# Reading an antibody interface on a PqqD family protein

The target is a PqqD family protein from *Sphingomonas* sp.

Target sequence: MPLLGRPGTTREGRNRMLALSSRVVRAHEPLSTEVHGETIMMDSQLGRYVNLDGVATAIWRELAEPIDVATLCDRLQARYAGDSETIRRDVLAFAAQLIENGLVRELD

Starting antibody Fv, heavy chain (H:) and light chain (L:), each numbered sequentially: VH: EVQLVESGGGLVQPGGSLRLSCAASGFSFGLYSIHWVRQSPGKGLEWVARIAVYDGNTRYADSVKGRFTISADTSKNTAYLQMNSLRAEDTAIYYCSRSTPFFSHGLAYWGQGTLVTVSS VL: DIQMTQSPILLSASVGDRVTITCRASQDIGNILAWYQQRTNGSPRLLIYSASTLQSGVPSRFSGSRSGTDFTLTISSLQPEDIADYYCQQKLSGLFTFGAGTKVEIK

The two are predicted to dock like this:
């Protein structure tokens, strides 16, 4: 729960859970650098640095263009050793945190 | 629940070898990094090594580089620390730890620790 | 090499006091700093990460702040269960460094 720990909350206070069919994309392009496969970025909306681990860095790269969560999970599963249900749960929670913090937006 | 359980500690002579294990459960082992952190008697915490299980990348503290090897077996959800050429200053409680997911550099999950004593 | 200078080494305070522990990094690390609590015979427990973000399940009397390379852990009202050692920890280039620790005791 690194970004406040409230999954499923939309920006406008509506209590809506992300689904595998949800489409998401970066809301902004913060200044960032990669160090040893991890990302350090300045989040201008929070006014602080954000450190993404190696898997989160891979997710962030995919979010440069719109993608549904199911496709994102399939790509991670093709790339990393992990249980598909755990990947889906973790990616949904991560995407919700990114939306809550204004780094990612959900498309209609 | 995320759990990390260390084992394999014990008494070993200087110059000897020992292998520690960290059995992980409650999370997708192949998506995270596993760390070893040690604490010598009367001293603070010292980071030892990390493996990014998702890509196999490893990092080591200078104090152990060339002597210790971190590895992971995703089929057993277990990380290992192979300790060779042990010295008296390696005597410590060794903790296994995992970072918070995705956004953080913090070590949020810790095992109970396993004691390694290097003495003749 | 990054060094983390943690002060004080020993802090004695009364229940209810505001307690402040400081770490200084030898170079710019941004806000990539964590604070840990370790009670006697216990494993370390993450309190704060990213300099100021409270870890889930940590009491709200704990807070963290950053001014340049100076980082502060504050306990707004010290409780008996807060008797512990406290460590800061930074990460740079995939390497982790802990401060030397601060022992907090009730006096």
């Amino acid at each position: 729960m690194p970004l406040l720990g409230r999954p499923g909350t939309t920006r406008e206070g509506r209590n809506r859970m992300l689904a595998l069919s949800s489409r998401v994309v970066r809301a902004h392009e913060p200044l960032s650098t990669e160090v040893h496969g991890e990302t350090i970025m300045m989040d201008s909306q929070l006014g602080r640095y954000v450190n993404l681990d190696g898997v989160a860095t891979a997710i962030w790269r995919e979010l440069a263009e719109p993608i549904d969560v199911a496709t994102l999970c399939d790509r991670l599963q093709a790339r990393y050793a992990g249980d598909s249900e755990t990947i889906r749960r973790d990616v949904l929670a991560f995407a919700a945190q990114l939306i809550e913090n204004g780094l990612v937006r959900e498309l209609d | 629940e995320v759990q990390l359980v260390e084992s394999g500690g014990g008494l070993v002579q200087p110059g000897g070898s020992l292998r520690l294990s960290c059995a992980a459960s409650g999370f997708s082992f192949g998506l995270y990094s596993i760390h070893w952190v040690r604490q010598s008697p009367g001293k603070g915490l010292e980071w030892v090594a990390r493996i990014a299980v998702y890509d196999g990348n490893t990092r080591y503290a200078d104090s152990v580089k060339g002597r210790f090897t971190i590895s992971a077996d995703t089929s057993k959800n277990t990380a290992y620390l192979q300790m060779n050429s042990l010295r008296a200053e390696d005597t410590a409680i060794y903790y296994c730890s995992r970072s918070t997911p995705f956004f953080s550099h913090g070590l949020a999950y810790w095992g109970q620790g396993t004691l390694v004593t290097v003495s003749s | 090499d990054i060094q983390m200078t943690q002060s004080p080494i020993l802090l004695s305070a009364s229940v209810g006091d505001r307690v402040t522990i400081t770490c200084r990094a030898s170079q710019d690390i941004g806000n990539i700093l964590a604070w840990y609590q370790q009670r006697t015979n216990g494993s370390p427990r993450l309190l704060i990460y990213s300099a100021s973000t409270l870890q889930s399940g940590v009491p709200s009397r704990f807070s963290g702040s950053r001014s340049g390379t100076d980082f502060t852990l504050t306990i707004s009202s010290l409780q008996p269960e807060d008797i512990a050692d406290y460590y800061c920890q930074q990460k740079l280039s995939g390497l982790f460094t802990f401060g030397a620790g601060t022992k907090v005791e009730i006096k």

Everything said here about structure or binding is a computer prediction; none of it has been measured.

## CDR-H1, CDR-L1 and their neighbors

The first mutant carries H:L31A + H:P101D + L:T53P. In the parent, here the starting design, H:Leu31 in CDR-H1 packs against target Val55, Tyr80 and Ile87. H:Pro101 in CDR-H3 only grazes target Asp53, and L:Thr53 in CDR-L2 has no steady contact. The mutant is predicted to bind much more weakly, and the parent stays. The model offers no dependable placement for the new residues, so there are no contacts to compare. A likely contributor is H:Ala31, which is too small to fill the space of a leucine, but the three substitutions cannot be separated.

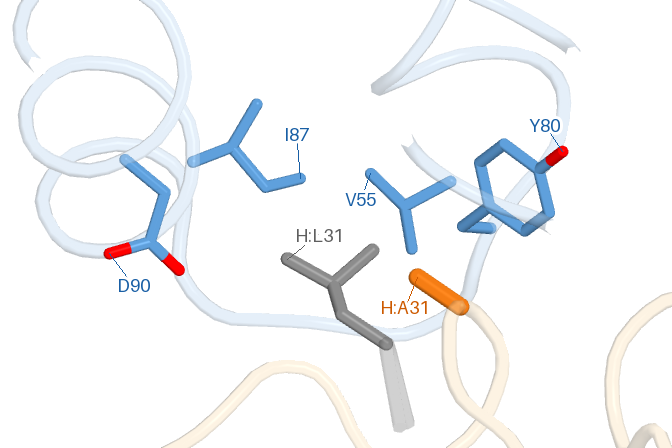
H:L31A in close-up, with the old side chain in gray, the new one in orange, and target Val55, Tyr80, Ile87 and Asp90 in blue. Throughout, dashed lines are the polar contacts of just the one model drawn; some don't hold up in repeat predictions, and the text doesn't count them.

The next mutant is L:G30L + L:I32Q + L:T53A. L:Gly30 and L:Ile32, both in CDR-L1, lightly touch target Tyr49 and Asn51 respectively, while L:Thr53 again contacts nothing steadily. This mutant comes out ahead in the prediction, and all three substitutions are carried forward. L:Leu30 now packs on target Tyr49, and L:Gln32 packs on target Ile40 and hydrogen-bonds to target Asn51. L:Ala53 remains without a contact. The gain probably reflects larger side chains reaching a surface that the parent hardly used.

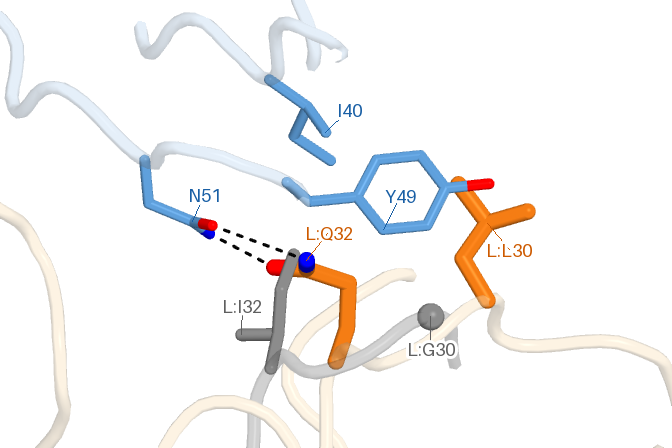
L:G30L and L:I32Q beside target Ile40, Tyr49 and Asn51.

From this new parent comes H:G30A + H:F102W + L:G94K. H:Gly30 brushes target Ala81, and L:Gly94 in CDR-L3 brushes target His36. H:Phe102, in CDR-H3, does far more: its backbone hydrogen-bonds with target Asp53, and its ring packs among target Val55, Ala56, Ile59, Asp90 and Phe94. Predicted binding is weaker, so the parent is kept. Yet H:Trp102 retains every one of those contacts, H:Ala30 packs on target Ala81, and L:Lys94 packs on target His36. The only listed loss is a hydrogen bond from the backbone of L:Ser93 to target His36. The contacts do not really explain the result.

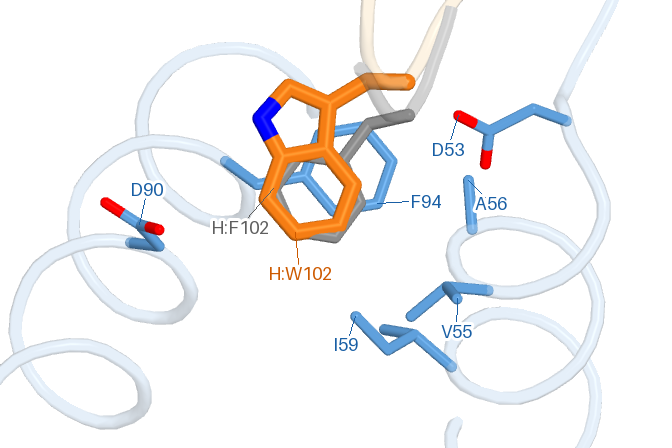
H:F102W with target Asp53, Val55, Ala56, Ile59, Asp90 and Phe94.

H:L31V + H:S104L + L:Q32I follows. H:Leu31 packs on target Val55 and Tyr80. H:Ser104, in CDR-H3, hydrogen-bonds to target Glu38, pairs backbone to backbone with target Asn51, and packs on target Asp53. L:Gln32 has the contacts with target Ile40 and Asn51 described above. The combination is predicted to diminish binding severely and is dropped. No reliable pose emerges for the new side chains. One plausible factor is that leucine cannot replace the side-chain hydrogen bond of H:Ser104, though the other two changes may matter as much.

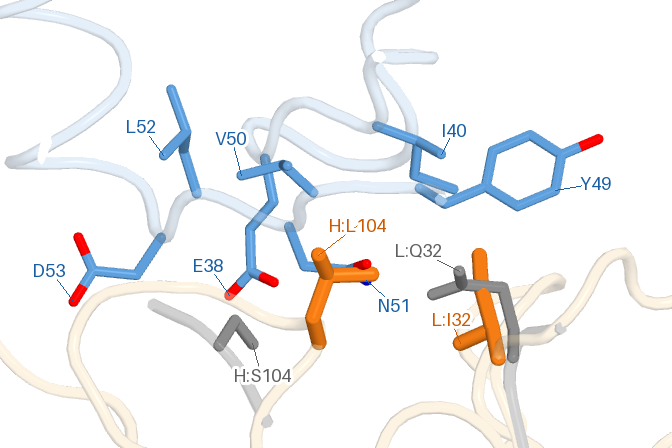
H:S104L and L:Q32I, laid onto the parent's pose, with target Glu38, Ile40, Tyr49, Val50, Asn51, Leu52 and Asp53.

## The tip of CDR-H3

H:F103L + L:Q32L + L:S93H starts from the same parent. H:Phe103 sits against target Val50, Leu52, Phe94, Gln97 and Leu98; L:Gln32 packs on target Ile40 and bonds to target Asn51; the backbone of L:Ser93 bonds to target His36. This mutant comes out behind in the prediction, leaving the parent in place. H:Leu103 keeps only target Phe94, L:Leu32 merely skims target Asn51, and L:His93 has no steady contact, although L:Lys91 gains a hydrogen bond to target Asn51. In this pose, leucine is probably too small to cover what the phenylalanine ring covered.

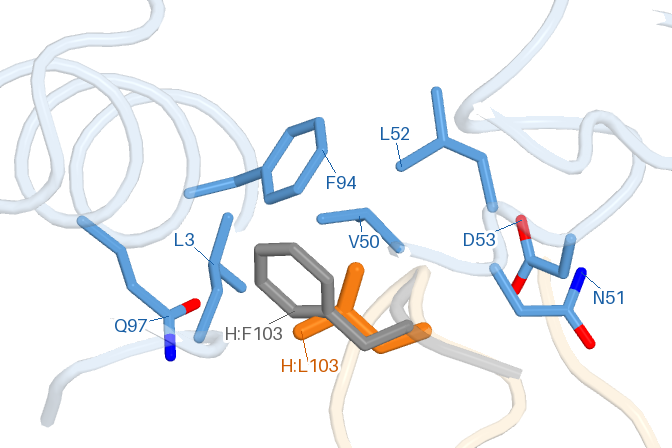
H:F103L with target Leu3, Val50, Asn51, Leu52, Asp53, Phe94 and Gln97.

Next is H:G30Y + H:F102Y + L:L30D. H:Gly30 skims target Ala81, H:Phe102 has the Asp53 backbone bonds and broad packing already described, and L:Leu30 packs on target Tyr49. The mutant is predicted to bind far more weakly, and the parent stands. Its pose shifts. H:Tyr30 gains packing on target Tyr80 and Ile87, and L:Asp30 adds a hydrogen bond to target Tyr49. H:Tyr102, however, is left packing only on target Phe94 and Gln97, while H:Tyr54 loses its hold on target Gly54. The added hydroxyl of H:Tyr102 may suit the largely greasy pocket poorly, but any of the three changes could have moved the binder.

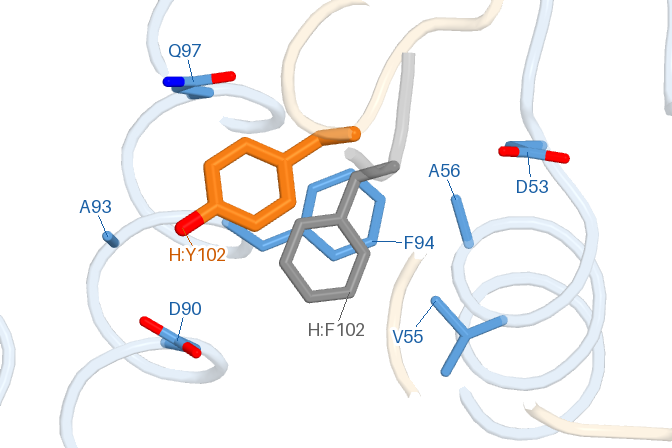
H:F102Y with target Asp53, Val55, Ala56, Asp90, Ala93, Phe94 and Gln97.

H:Y32N + H:Y54L + L:Q32T changes both heavy-chain loops and CDR-L1. H:Tyr32 only grazes target Asp90. H:Tyr54, in CDR-H2, packs on target Gly54, Val55 and Tyr80, and its side chain hydrogen-bonds to the backbone of target Gly54. L:Gln32 still contacts target Ile40 and Asn51. Predicted binding is much weaker; nothing is carried forward. In a shifted pose, H:Leu54 packs on target Val55, Tyr80 and Ile87 but has lost the bond to target Gly54. H:Asn32 and L:Thr32 do little more than touch target Asp90 and Asn51. Leucine has no hydroxyl with which to hydrogen-bond, which is a likely part of the loss.

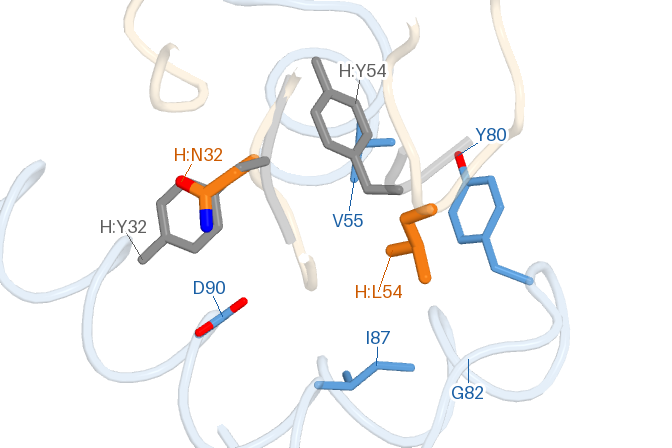
H:Y32N and H:Y54L, with the old binder laid onto the new pose, near target Val55, Tyr80, Gly82, Ile87 and Asp90.

Two neighboring positions change together in H:P101F + H:F103L. H:Pro101 barely meets target Asp53, whereas H:Phe103 packs on target Val50, Leu52, Phe94, Gln97 and Leu98. The pair is predicted to boost binding, and both substitutions enter the parent. As the pose shifts, H:Phe101 takes over a backbone-to-backbone hydrogen bond with target Asp53 and packs on target Val55, Ala56 and Phe94. H:Leu103 turns to target Glu38, Asn51, Leu52 and Asp53, and pairs through its backbone with target Asn51. Having a second aromatic ring at 101 probably makes the smaller residue at 103 affordable, although neither change was tested alone.

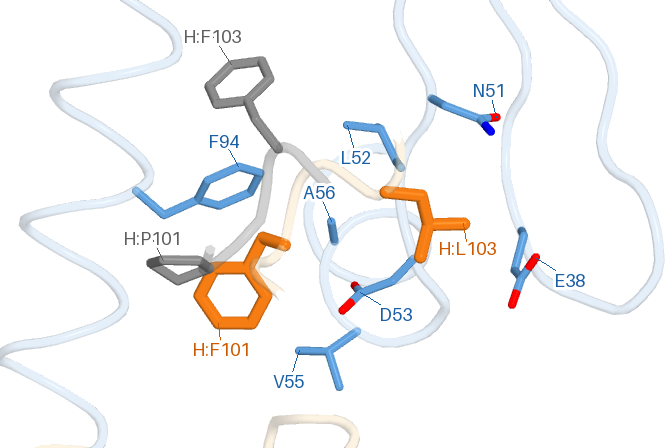
H:P101F and H:F103L, with the old binder laid onto the new pose, near target Glu38, Asn51, Leu52, Asp53, Val55, Ala56 and Phe94.

In the rearranged loop, H:Phe102 now covers target Val50, Leu52, Phe94, Gln97 and Leu98. The mutant H:Y54F + H:F101Y + H:F102H alters it along with H:Phe101, which holds target Asp53, Val55, Ala56 and Phe94, and H:Tyr54, with its packing and its bond to target Gly54. It comes out far behind in the prediction, so the parent is unchanged. H:Phe54 keeps the packing but not the hydrogen bond. H:Tyr101 bonds to the backbone of target Asp90 and packs on target Phe94 and Gln97, while H:His102 moves to target Asp53, Val55 and Phe94. Polar histidine is probably a poor stand-in for phenylalanine on the greasy patch, but the credit for the loss is shared.

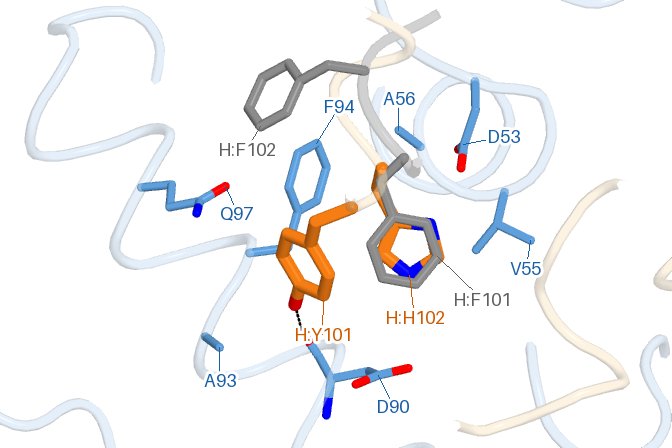
H:F101Y and H:F102H, with the old binder laid onto the new pose, near target Asp53, Val55, Ala56, Asp90, Ala93, Phe94 and Gln97.

## CDR-H1 and CDR-H2 around target Tyr80 and Asp90

H:F27Y + H:L31V + H:Y54R returns to the heavy chain's first two loops. H:Phe27 lightly touches target Thr86, Arg89 and Asp90; H:Leu31 packs on target Val55 and Tyr80; H:Tyr54 has its usual packing and bond to target Gly54. Predicted binding is drastically weaker, and the parent remains. The new residues have no trustworthy placement. Arginine at 54 gives up an aromatic ring for a flexible charged chain, a plausible but unisolated cause.

H:Y32Q + L:L92Y is a smaller set. H:Tyr32 now hydrogen-bonds to and packs on target Asp90, while L:Leu92 in CDR-L3 has no steady contact. The mutant is predicted to bind more weakly and is set aside. H:Gln32 just touches target Asp53, and L:Tyr92 still contacts nothing steadily. The pose shifts: H:Phe101 loses its backbone bond with target Asp53 and its packing on target Val55, and H:Phe102 picks up both. Losing the tyrosine's grip on target Asp90 may have allowed this, but the second substitution clouds the reading.

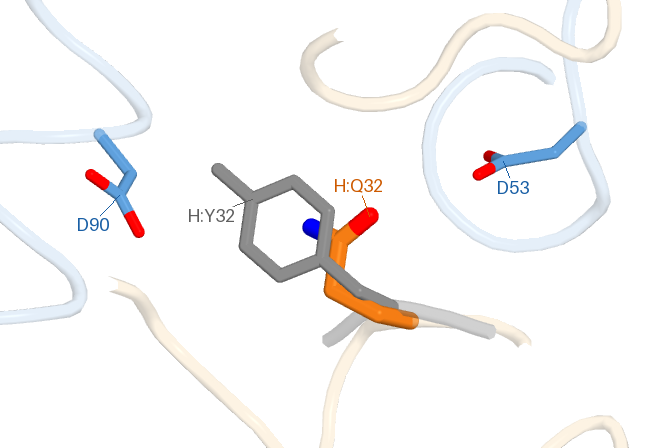
H:Y32Q with target Asp53 and Asp90.

The same heavy-chain change appears in H:Y32Q + L:Q32F + L:A53N. H:Tyr32 has the target Asp90 contacts just described, L:Gln32 hydrogen-bonds to target Asn51, and L:Ala53 touches nothing steadily. This time predicted binding is stronger, and all three substitutions join the parent. L:Phe32 packs on target Ile40, Tyr49, Val50 and Asn51, and L:Asn53 hydrogen-bonds to target Arg48. H:Gln32 only grazes target Asp90, but H:Ser28 now bonds to that residue. The broad aromatic surface of L:Phe32 is a likely source of the gain. H:Y32Q has now appeared in mutants on both sides of the parent, so its own effect stays open.

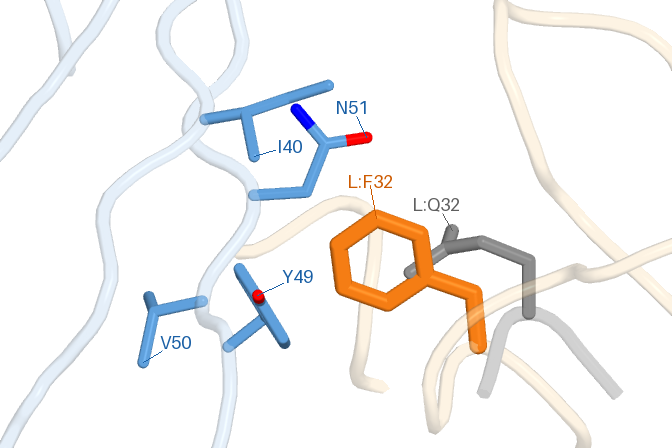
L:Q32F with target Ile40, Tyr49, Val50 and Asn51.

## From target Glu38 across to target Asp90

H:R50Y + H:S104F + L:L30I tests three contacts. H:Arg50, in CDR-H2, forms a salt bridge with target Glu38. H:Ser104 bonds to target Asn51 through both backbone and side chain, and L:Leu30 packs on target Tyr49. The mutant comes out behind in the prediction; the parent holds. H:Tyr50 hardly reaches target Glu38, H:Phe104 packs on target Asn51 without the hydrogen bonds, and L:Ile30 keeps its packing. Loss of the positive charge opposite target Glu38 is a reasonable explanation, alongside the lost bonds at 104.

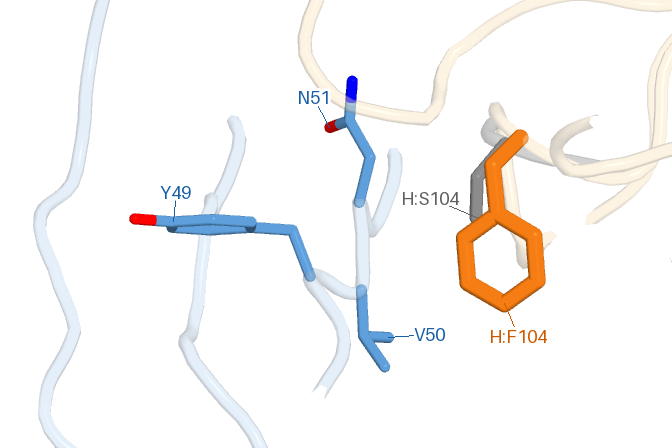
H:S104F with target Tyr49, Val50 and Asn51.

With H:Y54M + L:L30D + L:F32L, three packing residues change. H:Tyr54 packs on target Asp53, Gly54, Val55 and Tyr80 and bonds to the backbone of target Gly54; L:Leu30 lies on target Tyr49; L:Phe32 covers target Ile40, Tyr49, Val50 and Asn51. The mutant is predicted to diminish binding greatly, and none of it is kept. The model cannot place the new side chains with confidence. Both aromatic rings are gone, which probably costs packing, but the separate contributions are unknown.

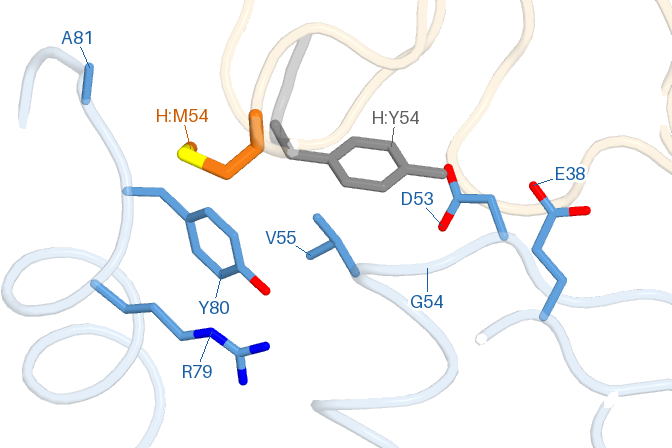
H:Y54M, laid onto the parent's pose, with target Glu38, Asp53, Gly54, Val55, Arg79, Tyr80 and Ala81.

H:F101N + H:S104M stays within CDR-H3. H:Phe101 pairs through its backbone with target Asp53 and packs on target Val55, Ala56, Asp90 and Phe94; H:Ser104 has its two kinds of bond to target Asn51. Predicted binding is far weaker, so the parent persists. H:Asn101 retains only a side-chain bond to the backbone of target Asp90. H:Met104 packs on target Glu38, Asn51 and Asp53 and keeps the backbone pairing, but not the side-chain bond. H:Phe102 moves toward target Val55, Ala56 and Ile59, giving up target Val50, Leu52 and Gln97. Small, polar asparagine probably cannot fill the place of H:Phe101.

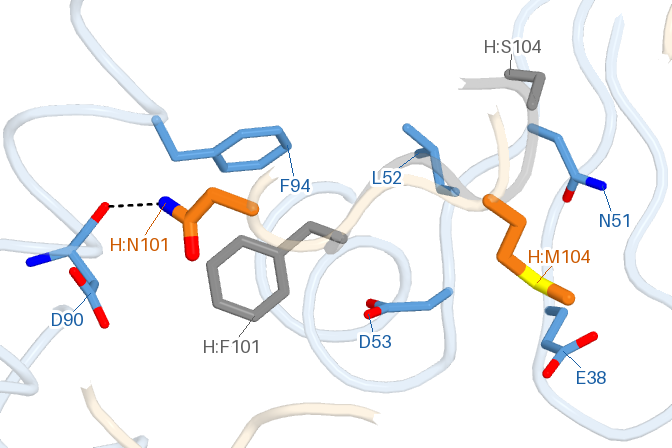
H:F101N and H:S104M, with the old binder laid onto the new pose, near target Glu38, Asn51, Leu52, Asp53, Asp90 and Phe94.

H:F101Q + L:N53S revisits that phenylalanine, with the same contacts as before, and L:Asn53, which hydrogen-bonds to target Arg48. The result is predicted to bind more weakly, and the parent is retained. L:Ser53 preserves the bond to target Arg48. H:Gln101 instead bonds to and packs on target Asp90, leaving target Val55, Ala56 and Phe94, and the pose shifts. The contacts point toward the loss of greasy surface at 101, though the pair was not split.

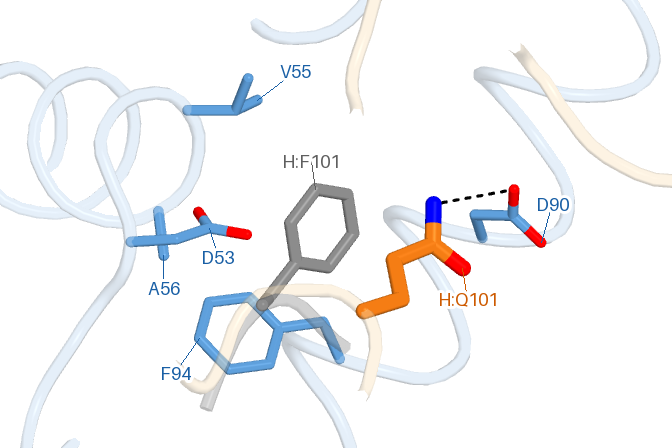
H:F101Q with target Asp53, Val55, Ala56, Asp90 and Phe94.

H:S28A + L:L30N + L:F32I combines CDR-H1 and CDR-L1. H:Ser28 packs on target Thr86, Ile87 and Asp90 and bonds to target Asp90 through both backbone and side chain. L:Leu30 and L:Phe32 have their packing described earlier. The mutant falls far behind in the prediction and is discarded. H:Ala28 loses only the side-chain bond. L:Asn30 barely meets target Tyr49, L:Ile32 keeps just target Asn51, and in the shifted pose H:Phe101 lets go of target Asp53, Val55 and Ala56. Reduced light-chain packing is a likely contributor, not a proven one.

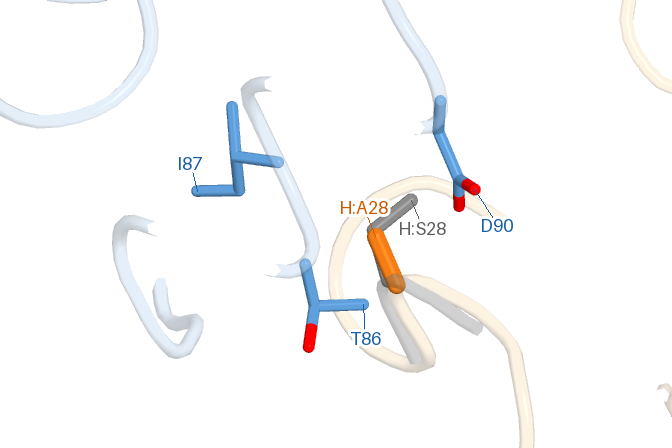
H:S28A with target Thr86, Ile87 and Asp90.

H:L31N + H:R50G + H:Y54R strikes three heavy-chain contacts. H:Leu31 packs on target Val55, Tyr80 and Ile87; H:Arg50 has its salt bridge with target Glu38; H:Tyr54 has its packing and its bond to target Gly54. Predicted binding is very much weaker, and the parent is unchanged. No dependable pose is available. Glycine has no side chain to answer the charge of target Glu38, which may be one of several losses.

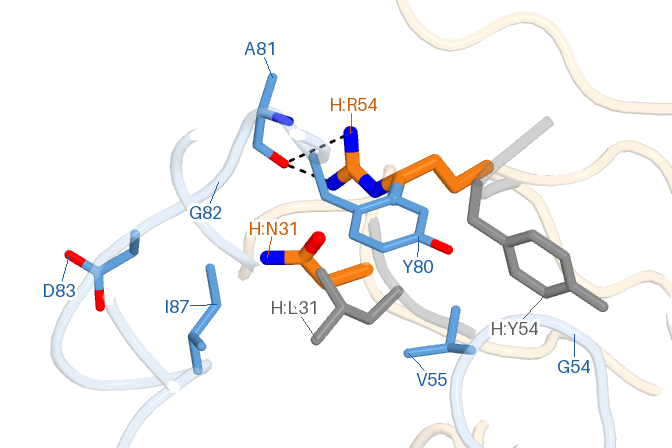
H:L31N and H:Y54R with target Gly54, Val55, Tyr80, Ala81, Gly82, Asp83 and Ile87.

## What this target asks of a binder

The overall best design is therefore the parent carrying H:Y32Q + H:P101F + H:F103L + L:G30L + L:I32F + L:T53N relative to the start. It is predicted to bind far more tightly than the starting design.

Final design, heavy and light chains: VH: EVQLVESGGGLVQPGGSLRLSCAASGFSFGLQSIHWVRQSPGKGLEWVARIAVYDGNTRYADSVKGRFTISADTSKNTAYLQMNSLRAEDTAIYYCSRSTFFLSHGLAYWGQGTLVTVSS VL: DIQMTQSPILLSASVGDRVTITCRASQDILNFLAWYQQRTNGSPRLLIYSASNLQSGVPSRFSGSRSGTDFTLTISSLQPEDIADYYCQQKLSGLFTFGAGTKVEIK

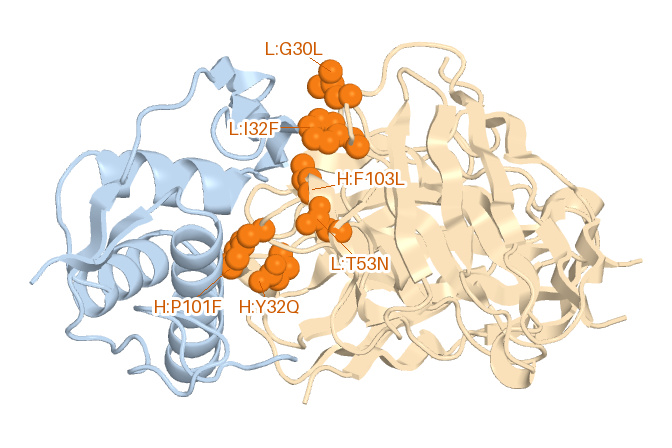
The whole final complex, with the target in pale blue, the binder in pale orange, and the side chains that differ from the start shown as orange spheres.

The predictions favor a greasy center with polar contacts around it. H:Phe101 and H:Phe102 fill the patch running from target Val55 and Ala56 to Phe94 and Leu98; every polar replacement tried at 101 in this loop arrangement falls behind. H:Leu103 depends on context, appearing in a weaker mutant without H:Phe101 and in a stronger one with it.

At H:31, leucine is favored over alanine, valine and asparagine. At H:54, tyrosine both packs and hydrogen-bonds, and leucine, phenylalanine, arginine and methionine all appear in much weaker mutants. H:Arg50 answers the negative charge of target Glu38, and a small polar serine at H:104 suits target Asn51 better than the bulkier residues tried.

On the light chain, a greasy residue at L:30 suits target Tyr49, with aspartate and asparagine best avoided. L:Phe32 offers the widest packing seen at its position, and asparagine at L:53 can reach target Arg48. Nearly all these substitutions were tested in company, so each preference is a computed tendency, not an isolated effect.